# Side-chain replacements in a minibinder against an Aquirufa SRPBCC protein

The target is a ligand-binding SRPBCC domain-containing protein from Aquirufa, possibly a single domain of it.

Target sequence: MPSFRVKTKIKAPILHIWSLFDQNLLARLSPPFPPIKINRFDGCRRGDLVQLEIKLGFTRLIWDSEITDDFESENKIYFIDEGRRIPLGITFWKHQHILEKIDSRETWIIDHINYSTRSKFLDILLYPLLWGMIIYRKPLYQSILSLP

Starting minibinder, 69 residues: DDLEREFDRVYRDFERKMDRALDSDDDLDDDDRRLMRRLYRFVLEFMRYWRDFFRRQLRRDDDDDDRRR

Predicted structure:
Amino acid sequence: MPSFRVKTKIKAPILHIWSLFDQNLLARLSPPFPPIKINRFDGCRRGDLVQLEIKLGFTRLIWDSEITDDFESENKIYFIDEGRRIPLGITFWKHQHILEKIDSRETWIIDHINYSTRSKFLDILLYPLLWGMIIYRKPLYQSILSLP
Amino acid sequence: DDLEREFDRVYRDFERKMDRALDSDDDLDDDDRRLMRRLYRFVLEFMRYWRDFFRRQLRRDDDDDDRRR
Repeated sequence: MPSFRVKTKIKAPILHIWSLFDQNLLARLSPPFPPIKINRFDGCRRGDLVQLEIKLGFTRLIWDSEITDDFESENKIYFIDEGRRIPLGITFWKHQHILEKIDSRETWIIDHINYSTRSKFLDILLYPLLWGMIIYRKPLYQSILSLP
Repeated sequence: DDLEREFDRVYRDFERKMDRALDSDDDLDDDDRRLMRRLYRFVLEFMRYWRDFFRRQLRRDDDDDDRRR
């Protein structure tokens, strides 16, 4: 099962960052291409549903996921979204969104993805595309969430 | 830096695995192999796009930091 982890350091307290994890942030994390429309966003709590529409011009892809777990403590906050209907031949999708406190002023954001597809070829082919979509978030996290 | 090293790692690993998949599967017919090579080139171009985007973003962030200091 292919997997990758992307870790981003943010100059802000963990609870400040957590208060901003909402639909507005999700919209601002969207790349210029492909355009992504948020059709549904219930929140980041267990049982919440999310639907994204990915517009490729010649077609539209629907990405359905459910938040399957969430956890909150002084030093660590996370929620997990899992694919319910995912395009491109993806058969399994798990995205762990993790905030880890470094100290009172800094926090790690960790995006940990596990996925699988119908074939080894698709596993290899999609890896850099999916990784790139997550890496794209790094400078946006820093510009949106950091405090002066 | 660390991001450039990560791009290099992902790029090399992708090329190695894809070259192996295309070379070692003798059961692929010519049409399927041709399609797979086309998809391979498309993803390489998309990775180049992402890498160029990040380089522009890092340059912009450096300029902003310099002005603030």

The target site is a largely nonpolar helical surface running from K120 to K138, together with the loop residues P31, P32 and F33. The binder meets it with two helices. All structures and binding effects described here are computed and would need experiments to confirm them. Each design is built on and compared with the best so far, called the working design. Replaced residues always belong to the binder.

## Design 1: F53W

Relative to the working design, F53W is predicted to leave complex formation unaffected. In helix 2, F53 rests against target Y136, and the larger tryptophan also reaches target P32. The added contact brings no evident advantage, so phenylalanine stays.

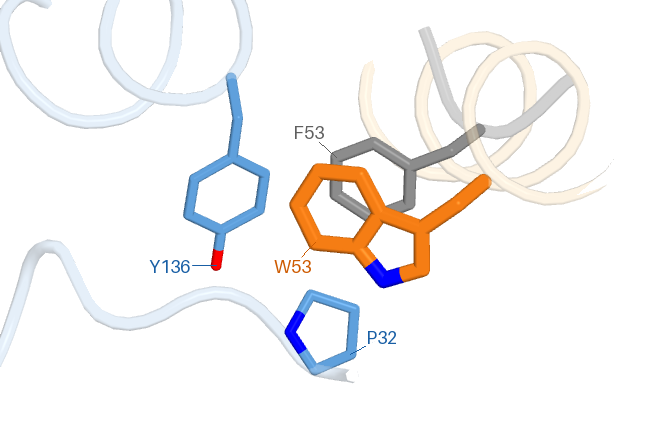
F53W beside target P32 and Y136, with the old side chain gray, the new one orange and target residues blue. Each close-up shows one of several predicted models, with close polar atoms joined by dashes; the text follows the consensus of the predictions, so the two can differ.

## Design 2: D2E and E4L

For predicted binding, D2E with E4L is detrimental. Neither helix 1 position touches the target steadily, before or after. Elsewhere, binder L22 gains target F121 while binder V43 loses target P128. This may reflect a shifted pose, but no direct contact explains the result. The pair is dropped.

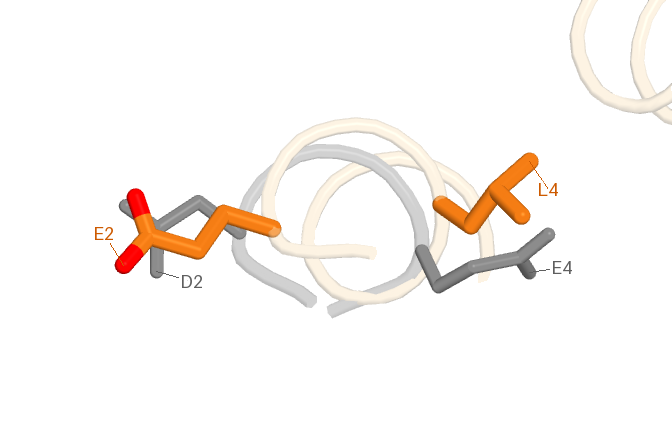
D2E and E4L, with the old binder laid onto the new pose and no target residue close enough to draw.

## Design 3: V43Q

The V43Q variant looks like a far worse binder in the model, which finds no reliable pose. V43 in helix 2 nestles among target L125, P128 and L129. Glutamine is longer and polar, and these side chains probably offer its amide no hydrogen-bond partner. Valine stays.

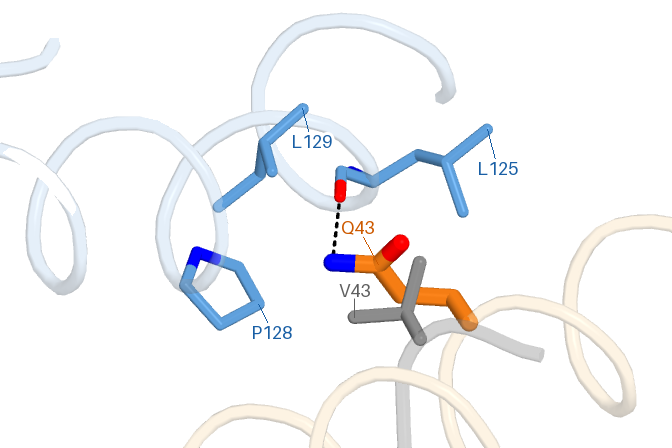
V43Q with target L125, P128 and L129.

## Design 4: F14Y and L39F

Together, F14Y and L39F are predicted to strongly disfavor complex formation, leaving the pose uncertain. F14 in helix 1 covers target I124, L125 and P128, while L39 in helix 2 also meets L125. An added hydroxyl or a bulkier ring could crowd this shared patch. Neither is kept.

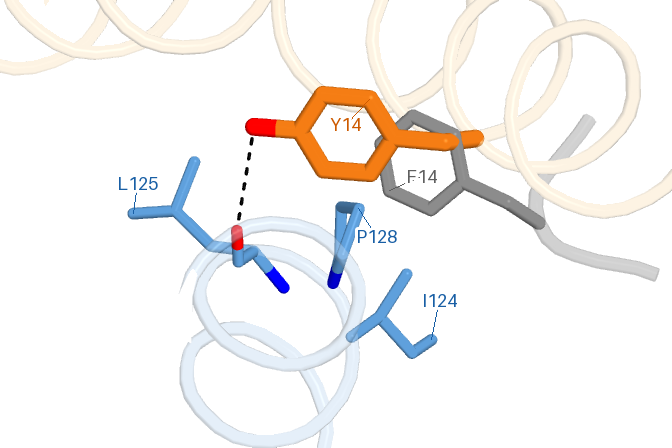
F14Y with target I124, L125 and P128.

## Design 5: L3I and K17E

For computed binding, L3I with K17E is neutral. In helix 1, isoleucine keeps leucine's contact with target I135, and glutamate keeps lysine's with I124, although binder F54 loses target Y136. Tolerance of the charge reversal suggests that position 17 packs through its hydrocarbon portion. The working design is unchanged.

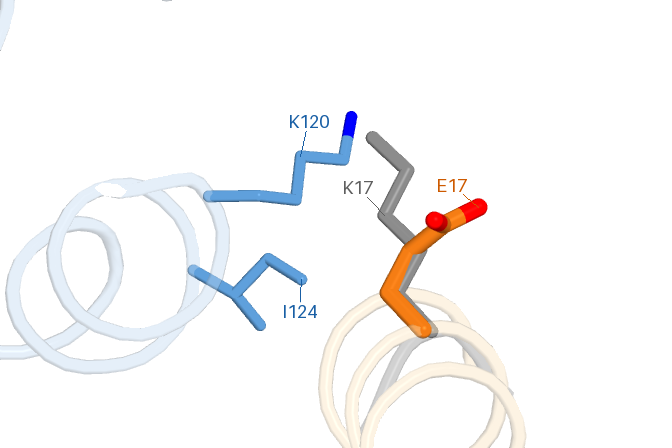
K17E with target K120 and I124.

## Design 6: K17R and L39I

The variant carrying K17R and L39I is modelled as a much poorer binder, without a dependable pose. The original residues touch target I124 and L125, respectively. Arginine keeps the charge, whereas isoleucine branches closer to the backbone than leucine and may fit poorly, though neither effect is isolated. Both are set aside.

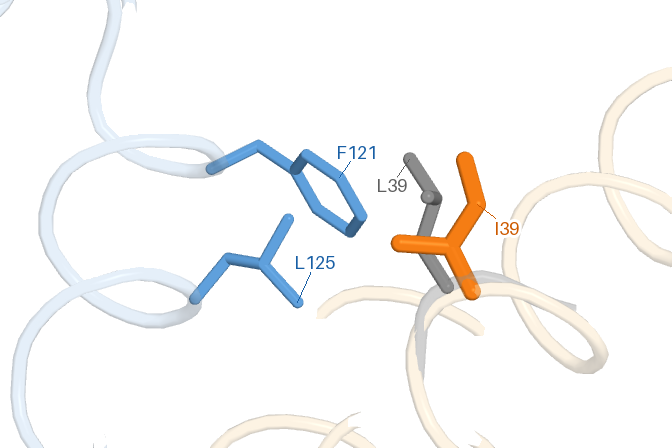
L39I with target F121 and L125.

## Design 7: L3F and F7L

In the prediction, L3F with F7L strongly disfavors complex formation. Position 3 still touches target I135, but position 7, a turn along helix 1, retains only W131 and gives up I135. Binder V10 and V43 also lose target P128. A ring at 3 apparently cannot substitute for one at 7, and the exchange is discarded.

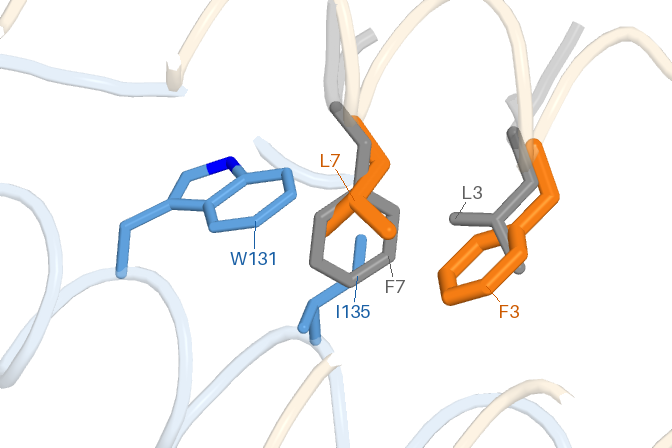
F7L and L3F with target W131 and I135.

## Design 8: R9H and K17E

The expected effect of R9H with K17E on binding is detrimental. R9 in helix 1 only grazes target Y127, and histidine makes no steady contact, while E17 still meets target I124. Since K17E was tolerated alongside L3I, R9H is the likelier cause, but the contacts explain little. Neither is retained.

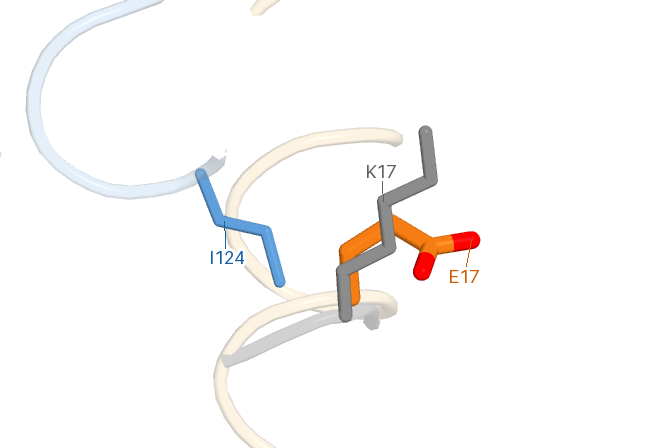
K17E with target I124.

## Design 9: E6D and M18F

The E6D and M18F variant is predicted to bind neither better nor worse than the working design. In helix 1, position 6 keeps target W131. Flexible M18 spans target F121, I124 and L125, whereas the rigid ring touches only F121. Binder A21, L22 and L28 also gain F121, perhaps compensating. The pair is not adopted.

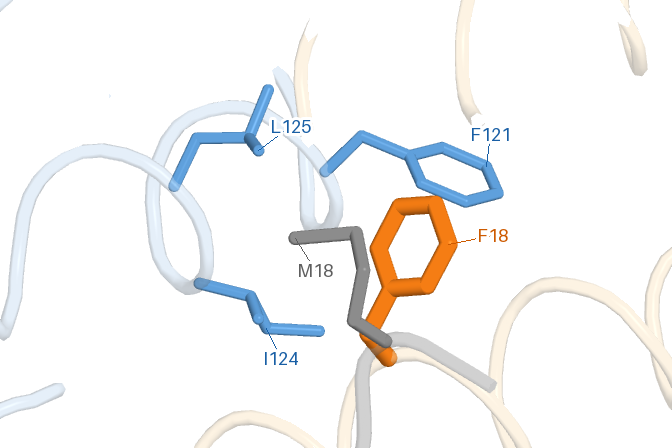
M18F with target F121, I124 and L125.

## Design 10: E6Q and F46Y

Relative to the working design, E6Q with F46Y seems to strongly disfavor the modelled complex. Q6 keeps target W131. In helix 2, tyrosine preserves F46's contacts with target F33 and L129, adds P34, and hydrogen-bonds to the backbone of L129 and M133. Binder A21 and L22 gain target F121, and binder M36 gains target L122.

These gains do not explain the outcome, although burying a hydroxyl can cost more than its hydrogen bonds return. Both replacements are dropped.

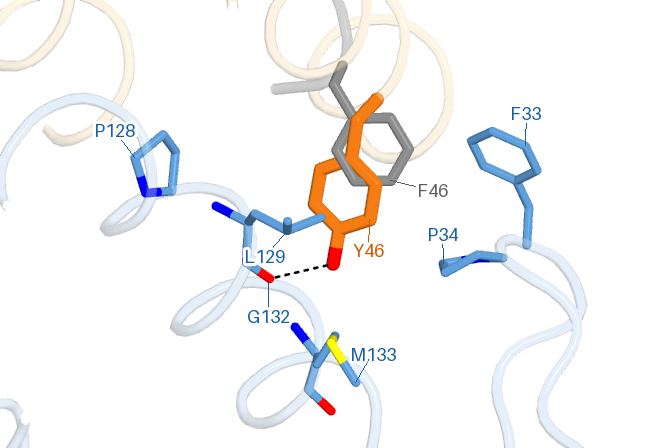
F46Y with target F33, P34, P128, L129, G132 and M133.

## Design 11: L3F and F14L

For predicted binding, L3F with F14L is highly detrimental, and no convincing pose emerges. L3 originally meets target I135, and F14 spans I124, L125 and P128. Leucine may be too small to cover that patch, but L3F also appeared in an earlier unfavorable pair and could contribute. Neither is kept.

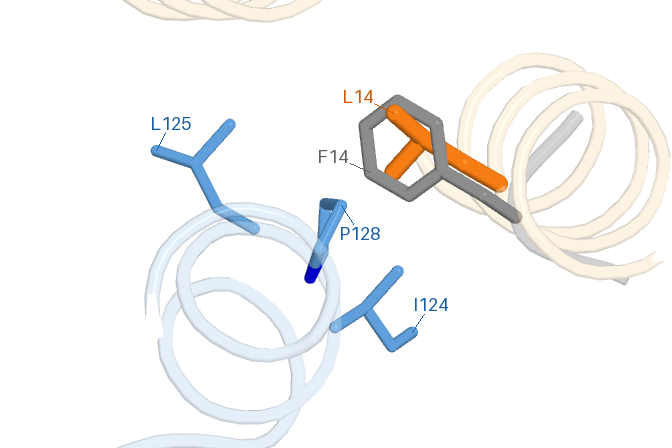
F14L with target I124, L125 and P128.

## Design 12: M36V and F54I

The variant with M36V and F54I looks like a worse binder in the calculation. In helix 2, valine still touches target F121, though it is shorter than methionine and generally less suited to helices. Position 54 keeps target Y136 but loses I135. Either reduction could loosen packing, and the pair is rejected.

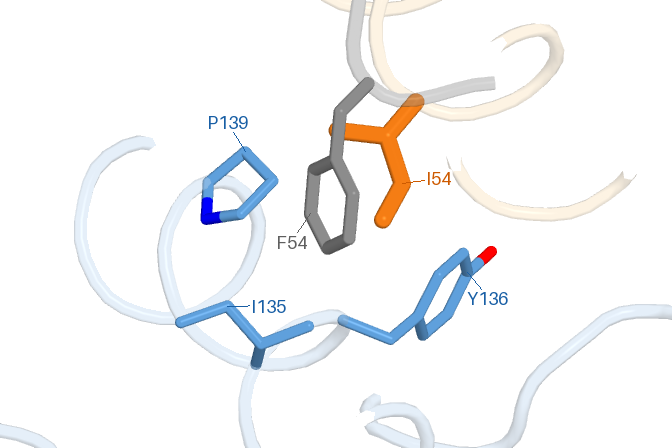
F54I with target I135, Y136 and P139.

## Design 13: F14M and M18R

F14M with M18R is expected to strongly disfavor complex formation, and the binder cannot be placed reliably. The original side chains jointly cover target F121, I124, L125 and P128. Removing a ring while introducing a charge plausibly spoils this nonpolar cluster. F14 and M18 remain.

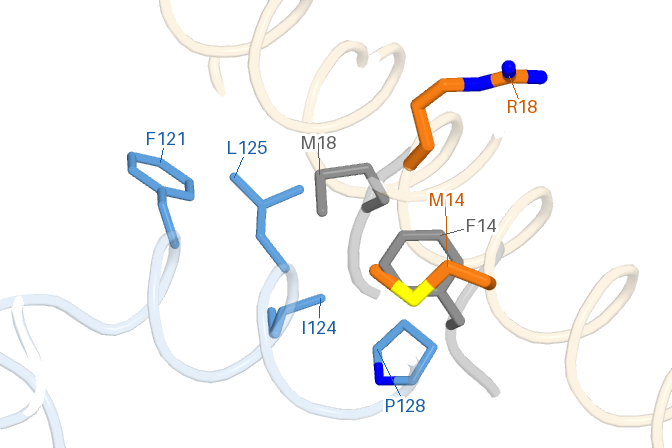
F14M and M18R with target F121, I124, L125 and P128.

## Design 14: F54I

For computed binding, F54I alone is neutral. Isoleucine here keeps both of phenylalanine's target partners, I135 and Y136, so an aliphatic side chain appears sufficient. This points to M36V, or its combination with F54I, as the problem in design 12. With no gain, F54 stays.

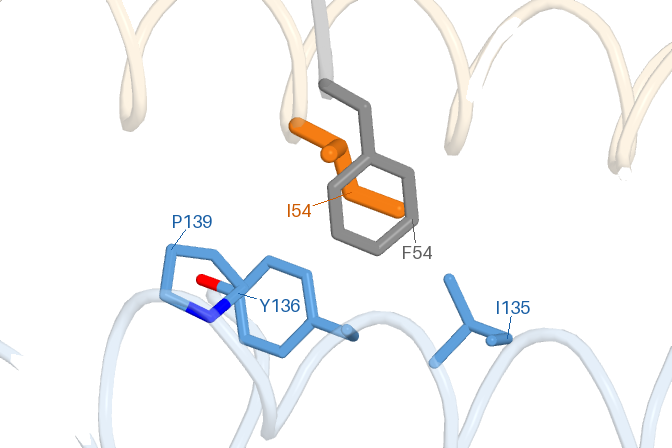
F54I with target I135, Y136 and P139.

## Design 15: E15I

The E15I variant is predicted to be a better binder than the working design. Neither side chain at this helix 1 position contacts the target steadily, although binder L3 gains target K138. The benefit is presumably indirect, perhaps through altered packing or charge within the binder. E15I enters the working design.

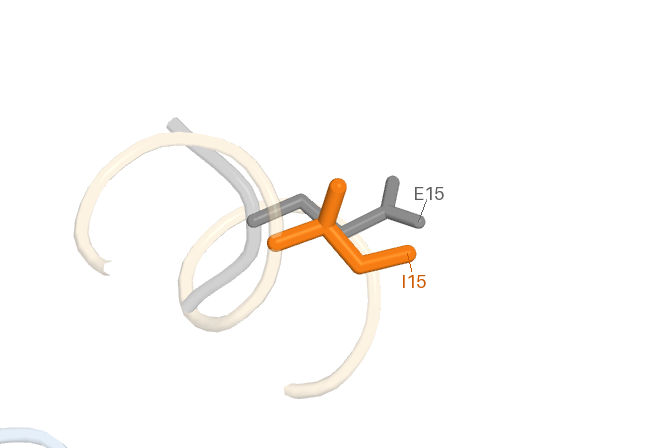
E15I, with no target residue close enough to draw.

## Design 16: F7L

Relative to the updated working design, F7L strongly disfavors complex formation in the model. Both side chains touch target W131, while binder F54 loses a contact with target P139. Leucine probably cannot match a flat ring's packing against tryptophan, which could also account for design 7. F7 stays.

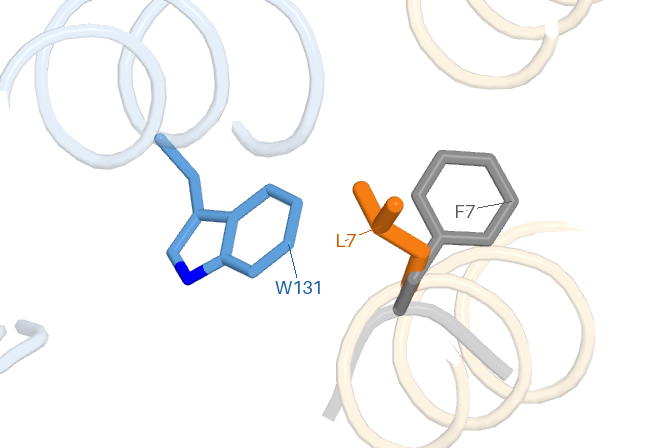
F7L with target W131.

## Design 17: K17R and A21Y

For predicted binding, K17R with A21Y is beneficial. Arginine keeps the contact with target I124. Further along helix 1, A21 only brushes I124, whereas tyrosine lies against target K120, F121 and I124. Binder F54 loses target P139.

The ring plausibly covers surface that alanine left open, though its contribution is not isolated. Arginine's acceptance here also makes L39I the likelier liability in design 6. Both replacements join E15I in the working design.

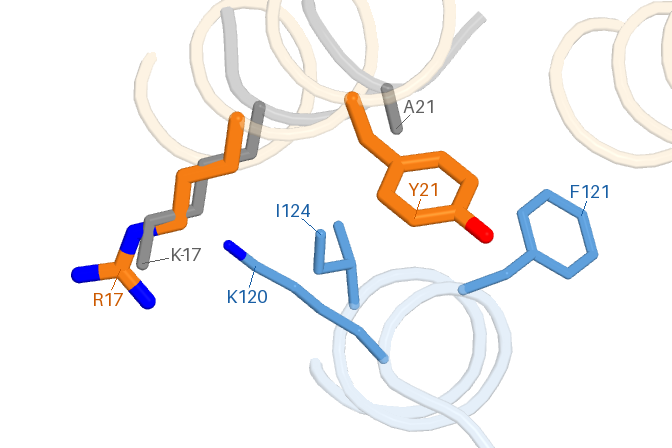
A21Y and K17R with target K120, F121 and I124.

## Design 18: F14V and F54K

The F14V and F54K variant looks like a far weaker binder in the prediction, with no trustworthy pose. Valine removes much of the bulk facing target I124, L125 and P128, while lysine puts a charge where F54 met Y136. Either could disrupt packing, and neither is carried forward.

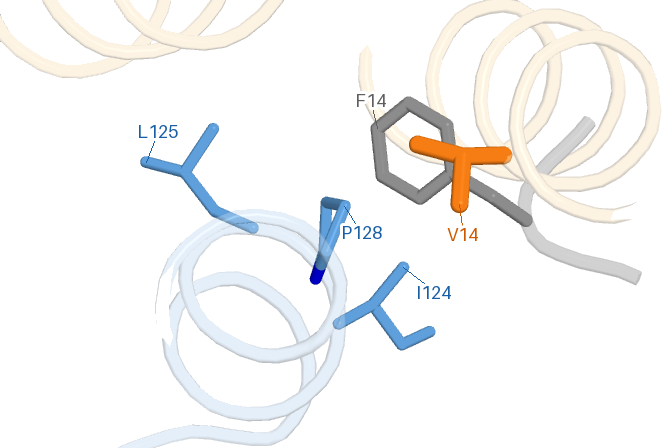
F14V with target I124, L125 and P128.

## Design 19: F53W

On this background, F53W is predicted to leave complex formation unaffected. F53 now touches target P32, and tryptophan spans both P32 and Y136. As in design 1, wider contact yields no evident benefit, so the working design is unchanged.

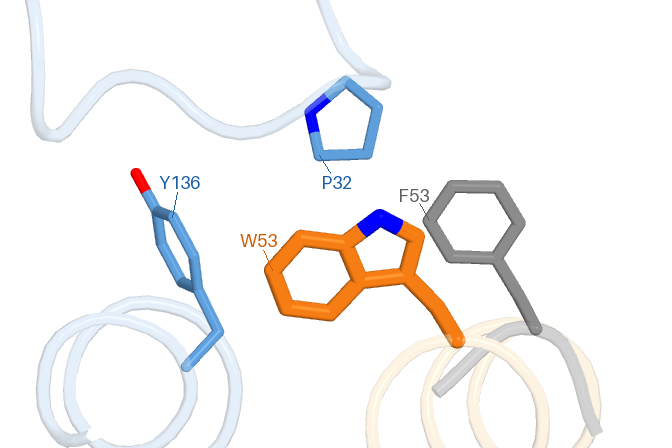
F53W with target P32 and Y136.

## The resulting design and what the target favors

The best design overall is design 17, which carries E15I, K17R and A21Y. It is predicted to bind better than the starting minibinder, with a confidently modelled interface.

Final sequence: DDLEREFDRVYRDFIRRMDRYLDSDDDLDDDDRRLMRRLYRFVLEFMRYWRDFFRRQLRRDDDDDDRRR

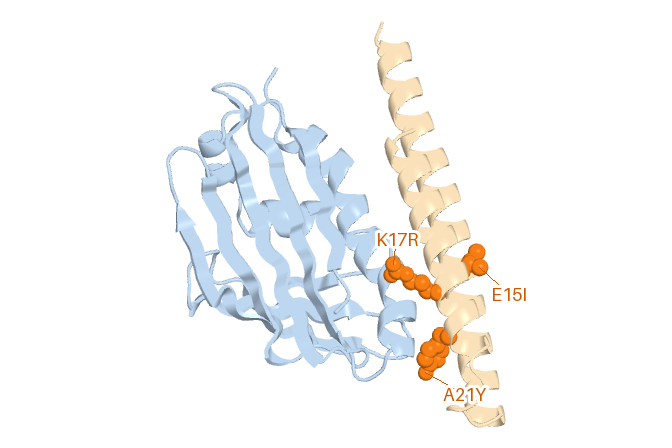
The final complex, with the target pale blue, the binder pale orange and side chains that differ from the start as orange spheres.

The predictions favor a closely fitted, nonpolar binding face. The clearest requirements, each from a single replacement, are the binder's aromatic F7 against target W131 and its small, nonpolar V43 against L125 and L129. Around target F121, I124, L125 and P128, they favor retaining binder F14, M36 and L39, with a nonpolar residue at 18, although these changed only in pairs. The same caveat applies to binder F46, which faces target F33 and L129. Binder V10, M47 and W50 also carry the interface but are untested.

The margins allow more variety. Binder position 3 accepts leucine or isoleucine, 53 either phenylalanine or tryptophan, and 54 phenylalanine or isoleucine. Binder Y21, paired with R17, is favored near target K120, F121 and I124, and I15 helps without steady contact. The predictions argue against putting polar groups into the nonpolar center, shrinking its aromatic side chains, or assuming that additional contacts must mean tighter binding.